The target is a DUF4274 domain-containing protein from Bacillaceae. Its site has a hydrophobic helical face around Leu59, Leu75, Ile78 and Phe82, with loops leading to a strand surface around Leu140, Ile142 and Tyr147.

Target sequence: MKHTTKRIIEKFPMLEEKILAHESGLSAEEAIQSLDCIEQTFLKLAWFFENPNHANFDLTSLYKNLEDDWLEWALELITLYFRQDTYLIKKPSFSIIKENDSNYLNQSQFANYLTEHGLKYDRAKVKNYYDRGIIPEADLIISNTKYWSIESVQAYCEKEKGKL

The binder is a four-helix miniprotein of 82 residues, starting from: QSHEIMALAKFIAQLLKFYKKSKKDGKKLMKKLLKRLVKIILLLDKEQVEEVVKAVKEELKEEGAEDLFEVFAEVFEEVLNQ

Here is the predicted structure of the unmutated complex.
């Protein structure tokens, strides 16, 4: 059972039976009949957390059925699910580790990094050297914007500093 | 795993659709969740980030909503420029 599902059951203990019975073939219509709209929303969210490939969660339910603190808590659970209940992050963590830290730099940030570390680079030089194949290929391109991982930028920076 | 990447991508595609169709308060909340999910994506290794980004674009294409990928890219830029 996922951490997020346990959090839902703590808040709505009557849902545990319905969550467990869903694997045994209890229909969605039967499961929700005795529940108010808030409880139904969190039951459907728990079904998504337990089986995301087979339970399509309708985000309309969050917006229409939940207000204020309930909606914020649902958004926190969804965030927690992807951080902790999946294998996407190799080191699961309960803390907000480096959420404000960027693991990727755009072209301007790349130039700033190099300049701050003692190289004479501006944005135009980064672009020129990229076009010439001197700077490594971007690690990500999203809608024509280039990004480099901090590791790629650091490795390039150290290589170039060795030439000085 | 690839199925977890697809789950995240499908969720983001749905979120982008609601963001574009929502009124002011709903749009604010959906953008807040989009930013939180982009921050999670930025913690992944390069191969997984590329796979998520590709899956989001493909999911939007299947739904006839490829234009919403620009909204996703804008959120990416906003998170990176914080």
């Amino acid at each position: 059972m996922k951490h997020t599902t346990k959090r839902i059951i703590e808040k709505f203990p009557m849902l545990e039976e319905k969550i467990l019975a869903h694997e045994s073939g209890l229909s969605a219509e039967e499961a929700i009949q005795s529940l108010d709209c808030i409880e139904q929303t969190f039951l459907k969210l728990a079904w998504f957390f337990e089986n995301p490939n087979h339970a399509n969660f309708d985000l309309t339910s969050l917006y229409k059925n939940l207000e204020d603190d309930w909606l914020e808590w649902a958004l926190e659970l969804i965030t927690l699910y992807f951080r902790q209940d999946t294998y996407l992050i190799k080191k699961p963590s309960f803390s907000i580790i480096k959420e404000n830290d960027s693991n990727y730099l755009n072209q301007s940030q790349f130039a700033n990094y190099l300049t701050e570390h003692g190289l004479k680079y501006d944005r135009a030089k980064v672009k020129n050297y990229y076009d010439r194949g001197i700077i490594p290929e971007a690690d990500l391109i999203i809608s024509n914007t280039k990004y480099w991982s901090i590791e790629s930028v650091q490795a390039y920076c150290e290589k170039e500093k060795g030439k000085l | 795993q690839s199925h977890e990447i697809m789950a995240l991508a499908k969720f983001i595609a749905q979120l982008l659709k609601f963001y574009k169709k929502s009124k002011k308060d709903g749009k604010k909340l959906m953008k807040k969740l989009l930013k939180r999910l982009v921050k999670i994506i930025l913690l992944l290794d390069k191969e997984q980030v590329e796979e998520v980004v590709k899956a989001v674009k493909e999911e939007l294409k299947e739904e006839g909503a490829e234009d919403l990928f620009e909204v996703f890219a804008e959120v990416f830029e906003e998170v990176l420029n914080q």

Every structure and effect here is a prediction, and none rests on a binding measurement. Each trial makes one substitution in the baseline, meaning the best binder so far.

Trial 1 is E50L, in helix 3, where the glutamate rests against target Leu140. The modeled complex suggests that binding is about unchanged, so the baseline stays. Leucine meets the same residue, and a greasier side chain apparently adds little here.

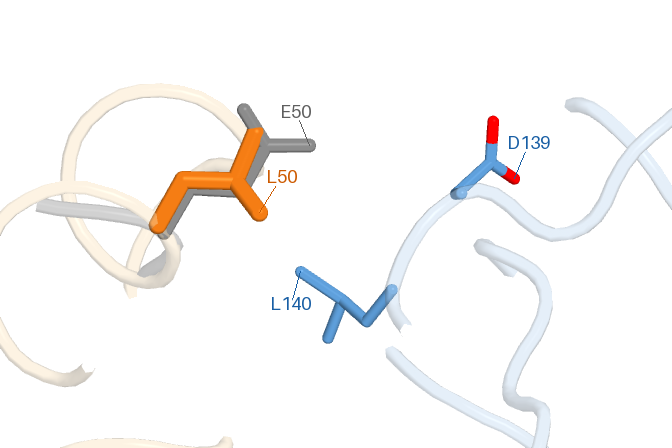
E50L, with the old side chain gray, the new one orange, and target Asp139 and Leu140 blue. Each close-up shows one of several predicted models, with close polar atoms joined by dashes; the text goes by what most predictions agree on, which may be fewer bonds.

Trial 2 is R36Y, in helix 2. The arginine forms a salt bridge with target Glu72 and lies against target Thr79. In the prediction, this seems to hurt binding. Tyrosine only grazes Thr79 and has no positive charge, so the missing ion pair is the likely cost.

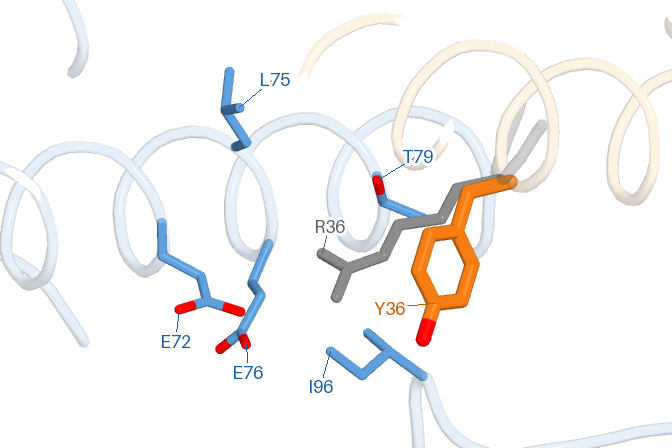
R36Y beside target Glu72, Leu75, Glu76 and Thr79.

Trial 3 is K46R, in helix 3, where the lysine pairs with target Asp139. I read the prediction as a non-event for binding. Arginine keeps that pair and adds, on the target, a salt bridge to Glu151, a hydrogen bond to Ser149 and contact with Tyr104. The new polar bonds may only repay the cost of shedding water.

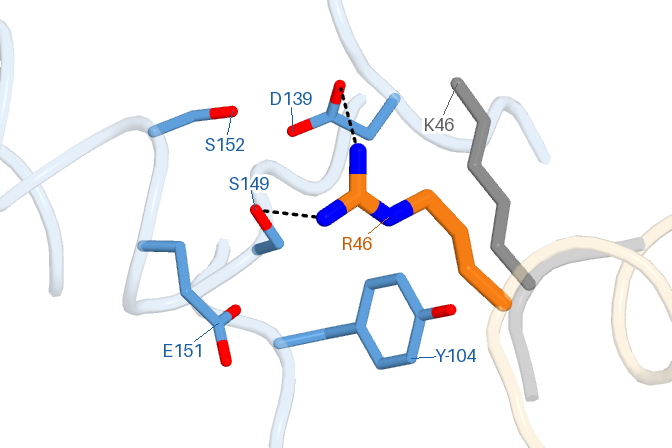
K46R with target Tyr104, Asp139, Ser149 and Glu151.

Trial 4, K46P, replaces the same partner of target Asp139. The model suggests no real change in binding. Proline gives up the salt bridge and sits against target Tyr104, which implies that the charge is dispensable. The baseline keeps its lysine.

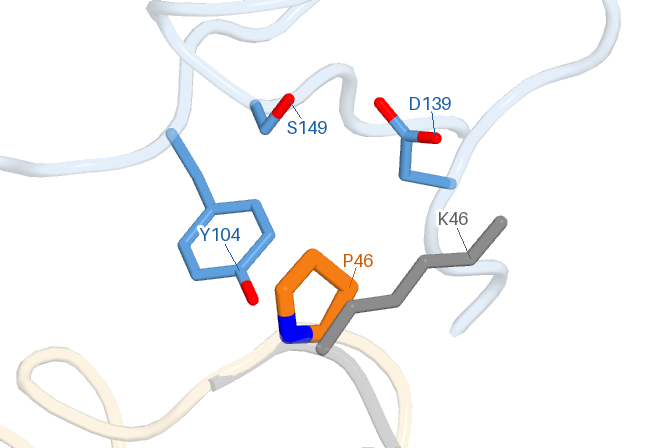
K46P near target Tyr104, Asp139 and Ser149.

Trial 5 is K10N, in helix 1, where the lysine has no lasting contact with the target. This seems to help predicted binding, and K10N joins the baseline. Asparagine settles against target Asn56, perhaps because a short neutral amide fits this loop better. Elsewhere, binder Arg36 switches its salt bridge from target Glu72 to Glu76, so the effect may not be purely local.

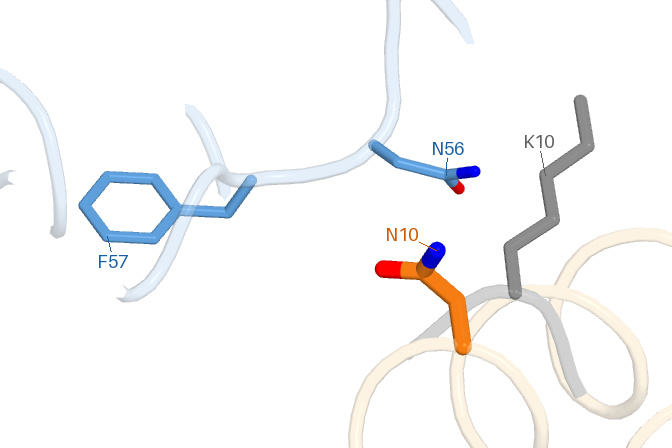
K10N next to target Asn56 and Phe57.

Trial 6 is I40Q, in helix 2, where the isoleucine nestles among target Phe82, Arg83 and Ile89. The way I see it, this is a large loss for predicted binding. Glutamine still reaches Arg83 and Ile89 but leaves Phe82. A polar amide is probably a poor replacement for branched hydrocarbon beside that ring.

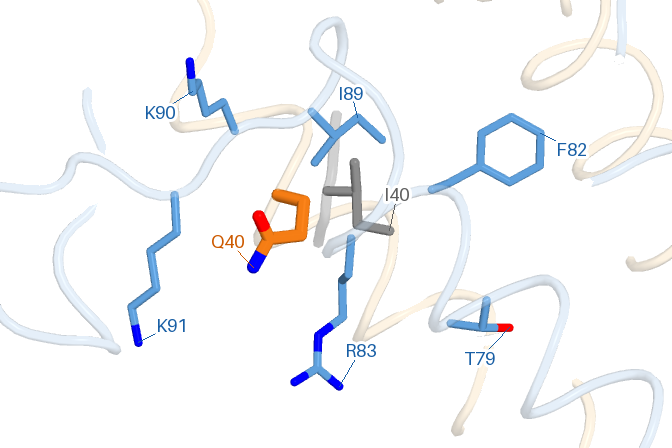
I40Q among target Thr79, Phe82, Arg83 and Ile89.

Trial 7, I40E, changes the same isoleucine beside target Phe82, Arg83 and Ile89. The modeled complex suggests looser binding. Glutamate touches target Thr79 and Ile89 and forms a salt bridge with Arg83, but it too loses Phe82. The ion pair may soften the damage relative to glutamine without replacing the hydrophobic contact.

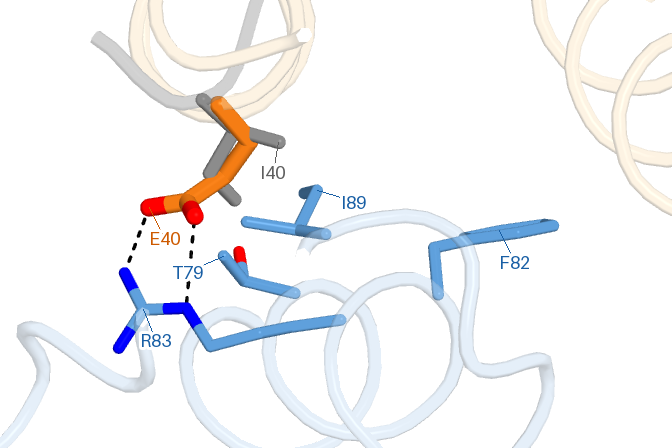
I40E with target Thr79, Phe82, Arg83 and Ile89.

Trial 8 is F11Y, in helix 1. The phenylalanine is surrounded by target Phe48, Phe57, Leu59, Ile78 and Phe82. The substitution appears to hurt computed binding. Tyrosine hydrogen-bonds to the backbone of target Leu75 but loses Phe48. Burying a hydroxyl in such an oily pocket likely costs more than the bond returns.

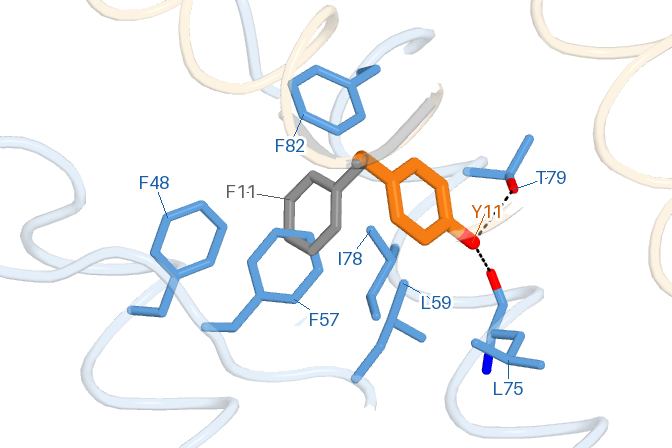
F11Y amid target Phe48, Phe57, Leu59, Leu75, Ile78 and Phe82.

Trial 9 is E77P, in helix 4, where the glutamate lies against target Tyr147 and hydrogen-bonds to it. I count this as a predicted loss for binding. Proline hardly reaches Tyr147 and cannot make that bond. Lacking a backbone NH, it may also distort the helix.

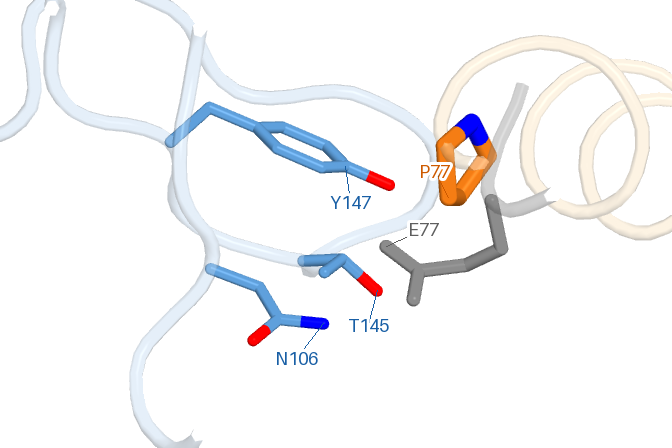
E77P near target Asn106, Thr145 and Tyr147.

Trial 10 is K32R, in helix 2, where the lysine forms a salt bridge with target Glu72. The model points to weaker binding than the baseline. Arginine keeps the bridge, so the local contacts don't explain the result. Some distant ones disappear, including the bond from the backbone of binder Leu44 to target Tyr104.

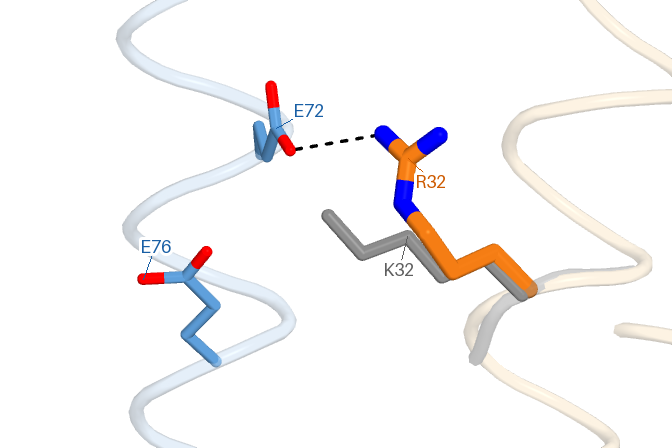
K32R beside target Glu72 and Glu76.

Trial 11, E77Y, returns to the glutamate that bonds to target Tyr147. This seems to hurt modeled binding. The new ring only brushes target Thr145 and Tyr147. Since both proline and tyrosine give up the hydrogen bond and close packing, that shared loss is the simplest explanation.

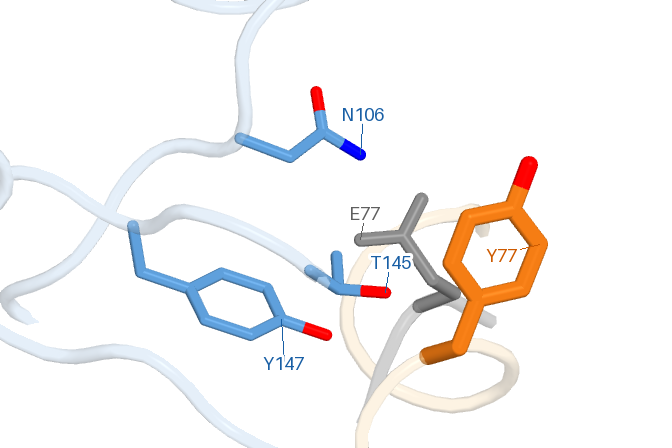
E77Y with target Asn106, Thr145 and Tyr147.

Trial 12 is S22Q, in the loop after helix 1, where the serine hydrogen-bonds to target Tyr63. As I see it, this is a predicted gain for binding, and S22Q is carried forward with K10N. Glutamine makes no persistent target contact, so there is no direct explanation. Binder Arg36 regains target Glu72, and binder Ile40 trades target Ile89 for Thr79, which may reflect a small shift of helix 2.

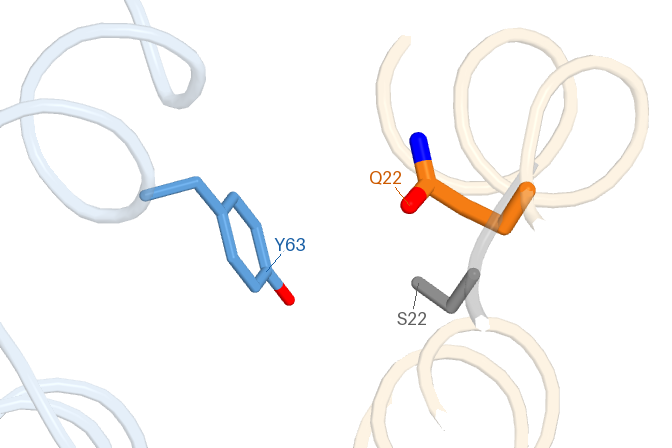
S22Q and target Tyr63.

Trial 13 is E4Q, in helix 1. The glutamate touches target Thr86 and Leu88 and hydrogen-bonds to the backbone of target Tyr87. The modeled complex suggests that binding loosens. Glutamine keeps the packing but loses the bond, perhaps because an amide is a weaker acceptor than a carboxylate. The salt bridge from binder Lys39 to target Glu99 also goes, leaving the cause uncertain.

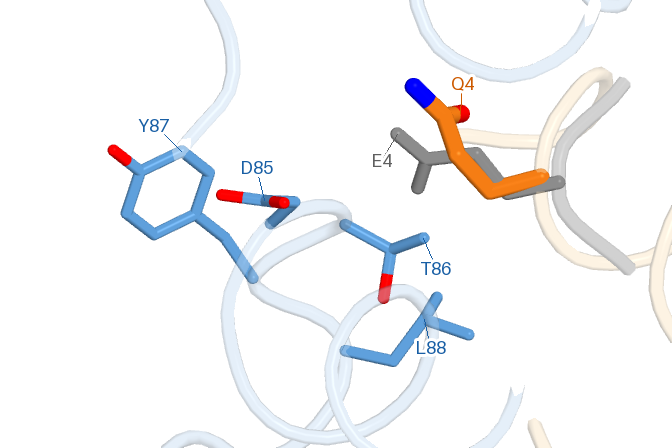
E4Q alongside target Asp85, Thr86, Tyr87 and Leu88.

Trial 14 tries F11Y on the current baseline, with the phenylalanine still enclosed by target Phe48, Phe57, Leu59, Ile78 and Phe82. It seems to hurt predicted binding badly. Tyrosine again bonds to the backbone of target Leu75 and loses Phe48, while binder Ile40 comes off target Phe82. A loss in both backgrounds strengthens the inference that this pocket disfavors a hydroxyl.

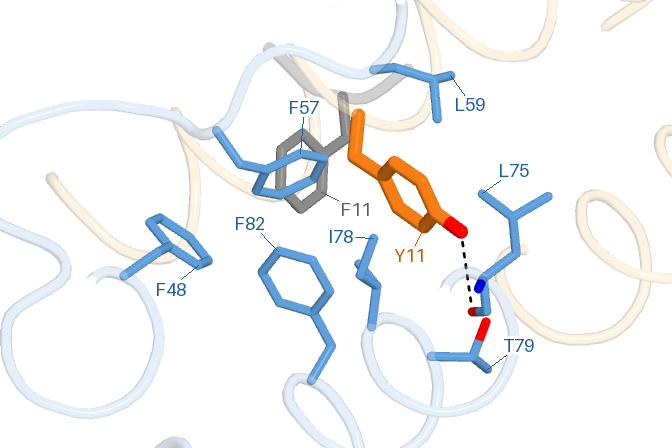
F11Y with target Phe48, Phe57, Leu59, Leu75, Ile78 and Phe82.

Trial 15 is L80W, in helix 4. The leucine leans on target Tyr147, and its backbone hydrogen-bonds to target Gln109. My reading is a loss for computed binding. Tryptophan keeps both interactions and spreads onto target Tyr104 and Leu105, but binder Leu42 loses its own contact with Tyr104. The larger ring may unsettle neighboring packing.

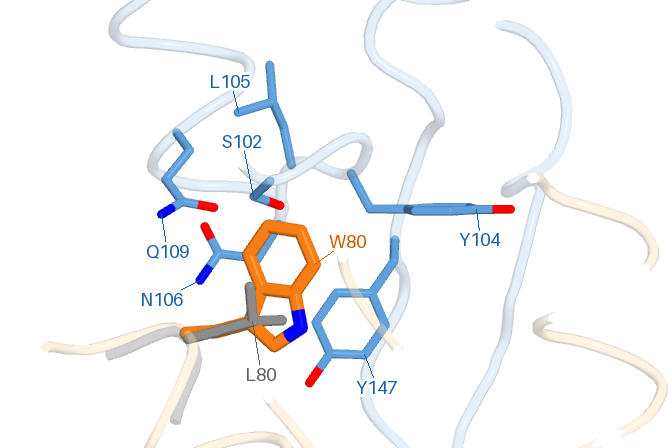
L80W among target Tyr104, Leu105, Gln109 and Tyr147.

Trial 16, L80Y, replaces the same leucine next to target Tyr147 and Gln109. The model suggests looser binding. Tyrosine touches more surface and hydrogen-bonds to target Ser102 and the backbone of target Tyr104. However, binder Glu77 no longer packs against Tyr147, and binder Asn81 loses its bond to target Asn106. Both aromatics seem to gain contacts at other residues' expense.

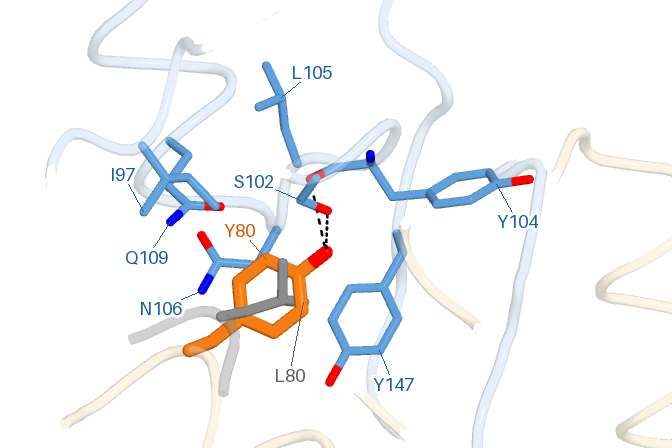
L80Y with target Ser102, Tyr104, Asn106, Gln109 and Tyr147.

Trial 17 is N10K, restoring the original lysine where asparagine rests on target Asn56. This appears to hurt predicted binding. Lysine again finds no stable partner, and binder Gln14 loses its bond to the backbone of target Phe57. That agrees with trial 5 and supports a better fit for the short amide.

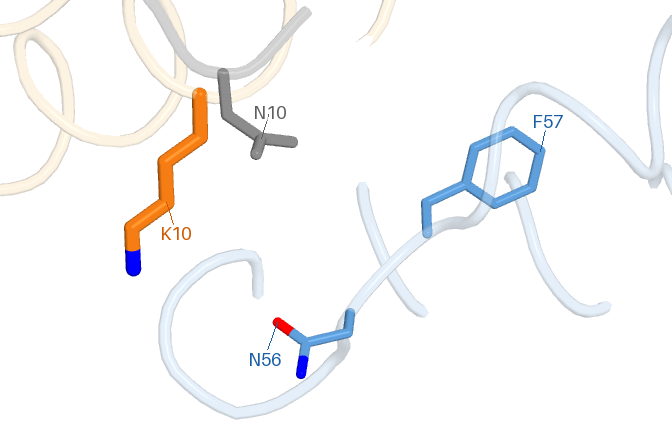
N10K next to target Asn56 and Phe57.

Trial 18 is L29F, in helix 2, where the leucine only skims target Tyr63, Leu71, Glu72 and Leu75. I see a gain for predicted binding, and L29F is kept. Phenylalanine sits against Tyr63, Leu71 and Leu75, probably filling space that leucine leaves open. The backbone of binder Gly26 also gains a bond to Tyr63. Binder Glu4 loses its bond to target Tyr87, so that bond alone may not explain trial 13.

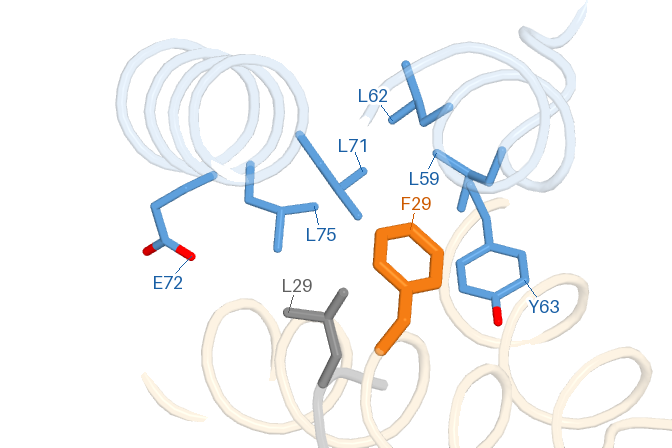
L29F among target Tyr63, Leu71, Glu72 and Leu75.

The best design overall carries K10N, S22Q and L29F. It is predicted to bind far better than the start, and its interface is modeled with confidence.

Final sequence: QSHEIMALANFIAQLLKFYKKQKKDGKKFMKKLLKRLVKIILLLDKEQVEEVVKAVKEELKEEGAEDLFEVFAEVFEEVLNQ

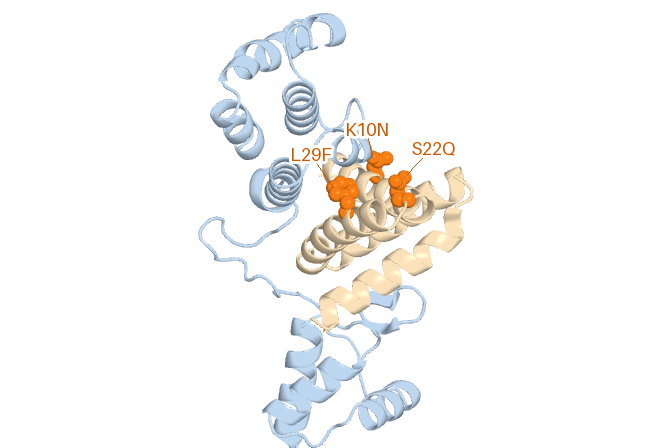
The final complex, with the target pale blue, the binder pale orange, and the K10N, S22Q and L29F side chains as orange spheres.

For this target, the predictions favor close hydrophobic packing on the helical face. That means phenylalanine at binder position 11 for the pocket around target Phe48 and Phe82, phenylalanine at 29 against target Tyr63, Leu71 and Leu75, and isoleucine at 40 beside target Phe82. Around that core, they favor binder Lys32 and Arg36 facing target Glu72, glutamate at binder position 4, and asparagine over lysine at 10. Glutamine is preferred to serine at 22, for reasons the contacts leave open. Against target Tyr147, the preferred binder residues are a hydrogen-bonding Glu77 and a modestly sized Leu80.

The predictions argue against polar groups at binder positions 11 and 40, bulky aromatics at 36, 77 and 80, and proline at 77, while positions 46 and 50 tolerate the substitutions tried. Even conservative changes such as K32R and E4Q lower predicted binding, and extra contacts alone are a poor guide. Added bulk is favored at position 29, where the old side chain falls short of a hydrophobic patch.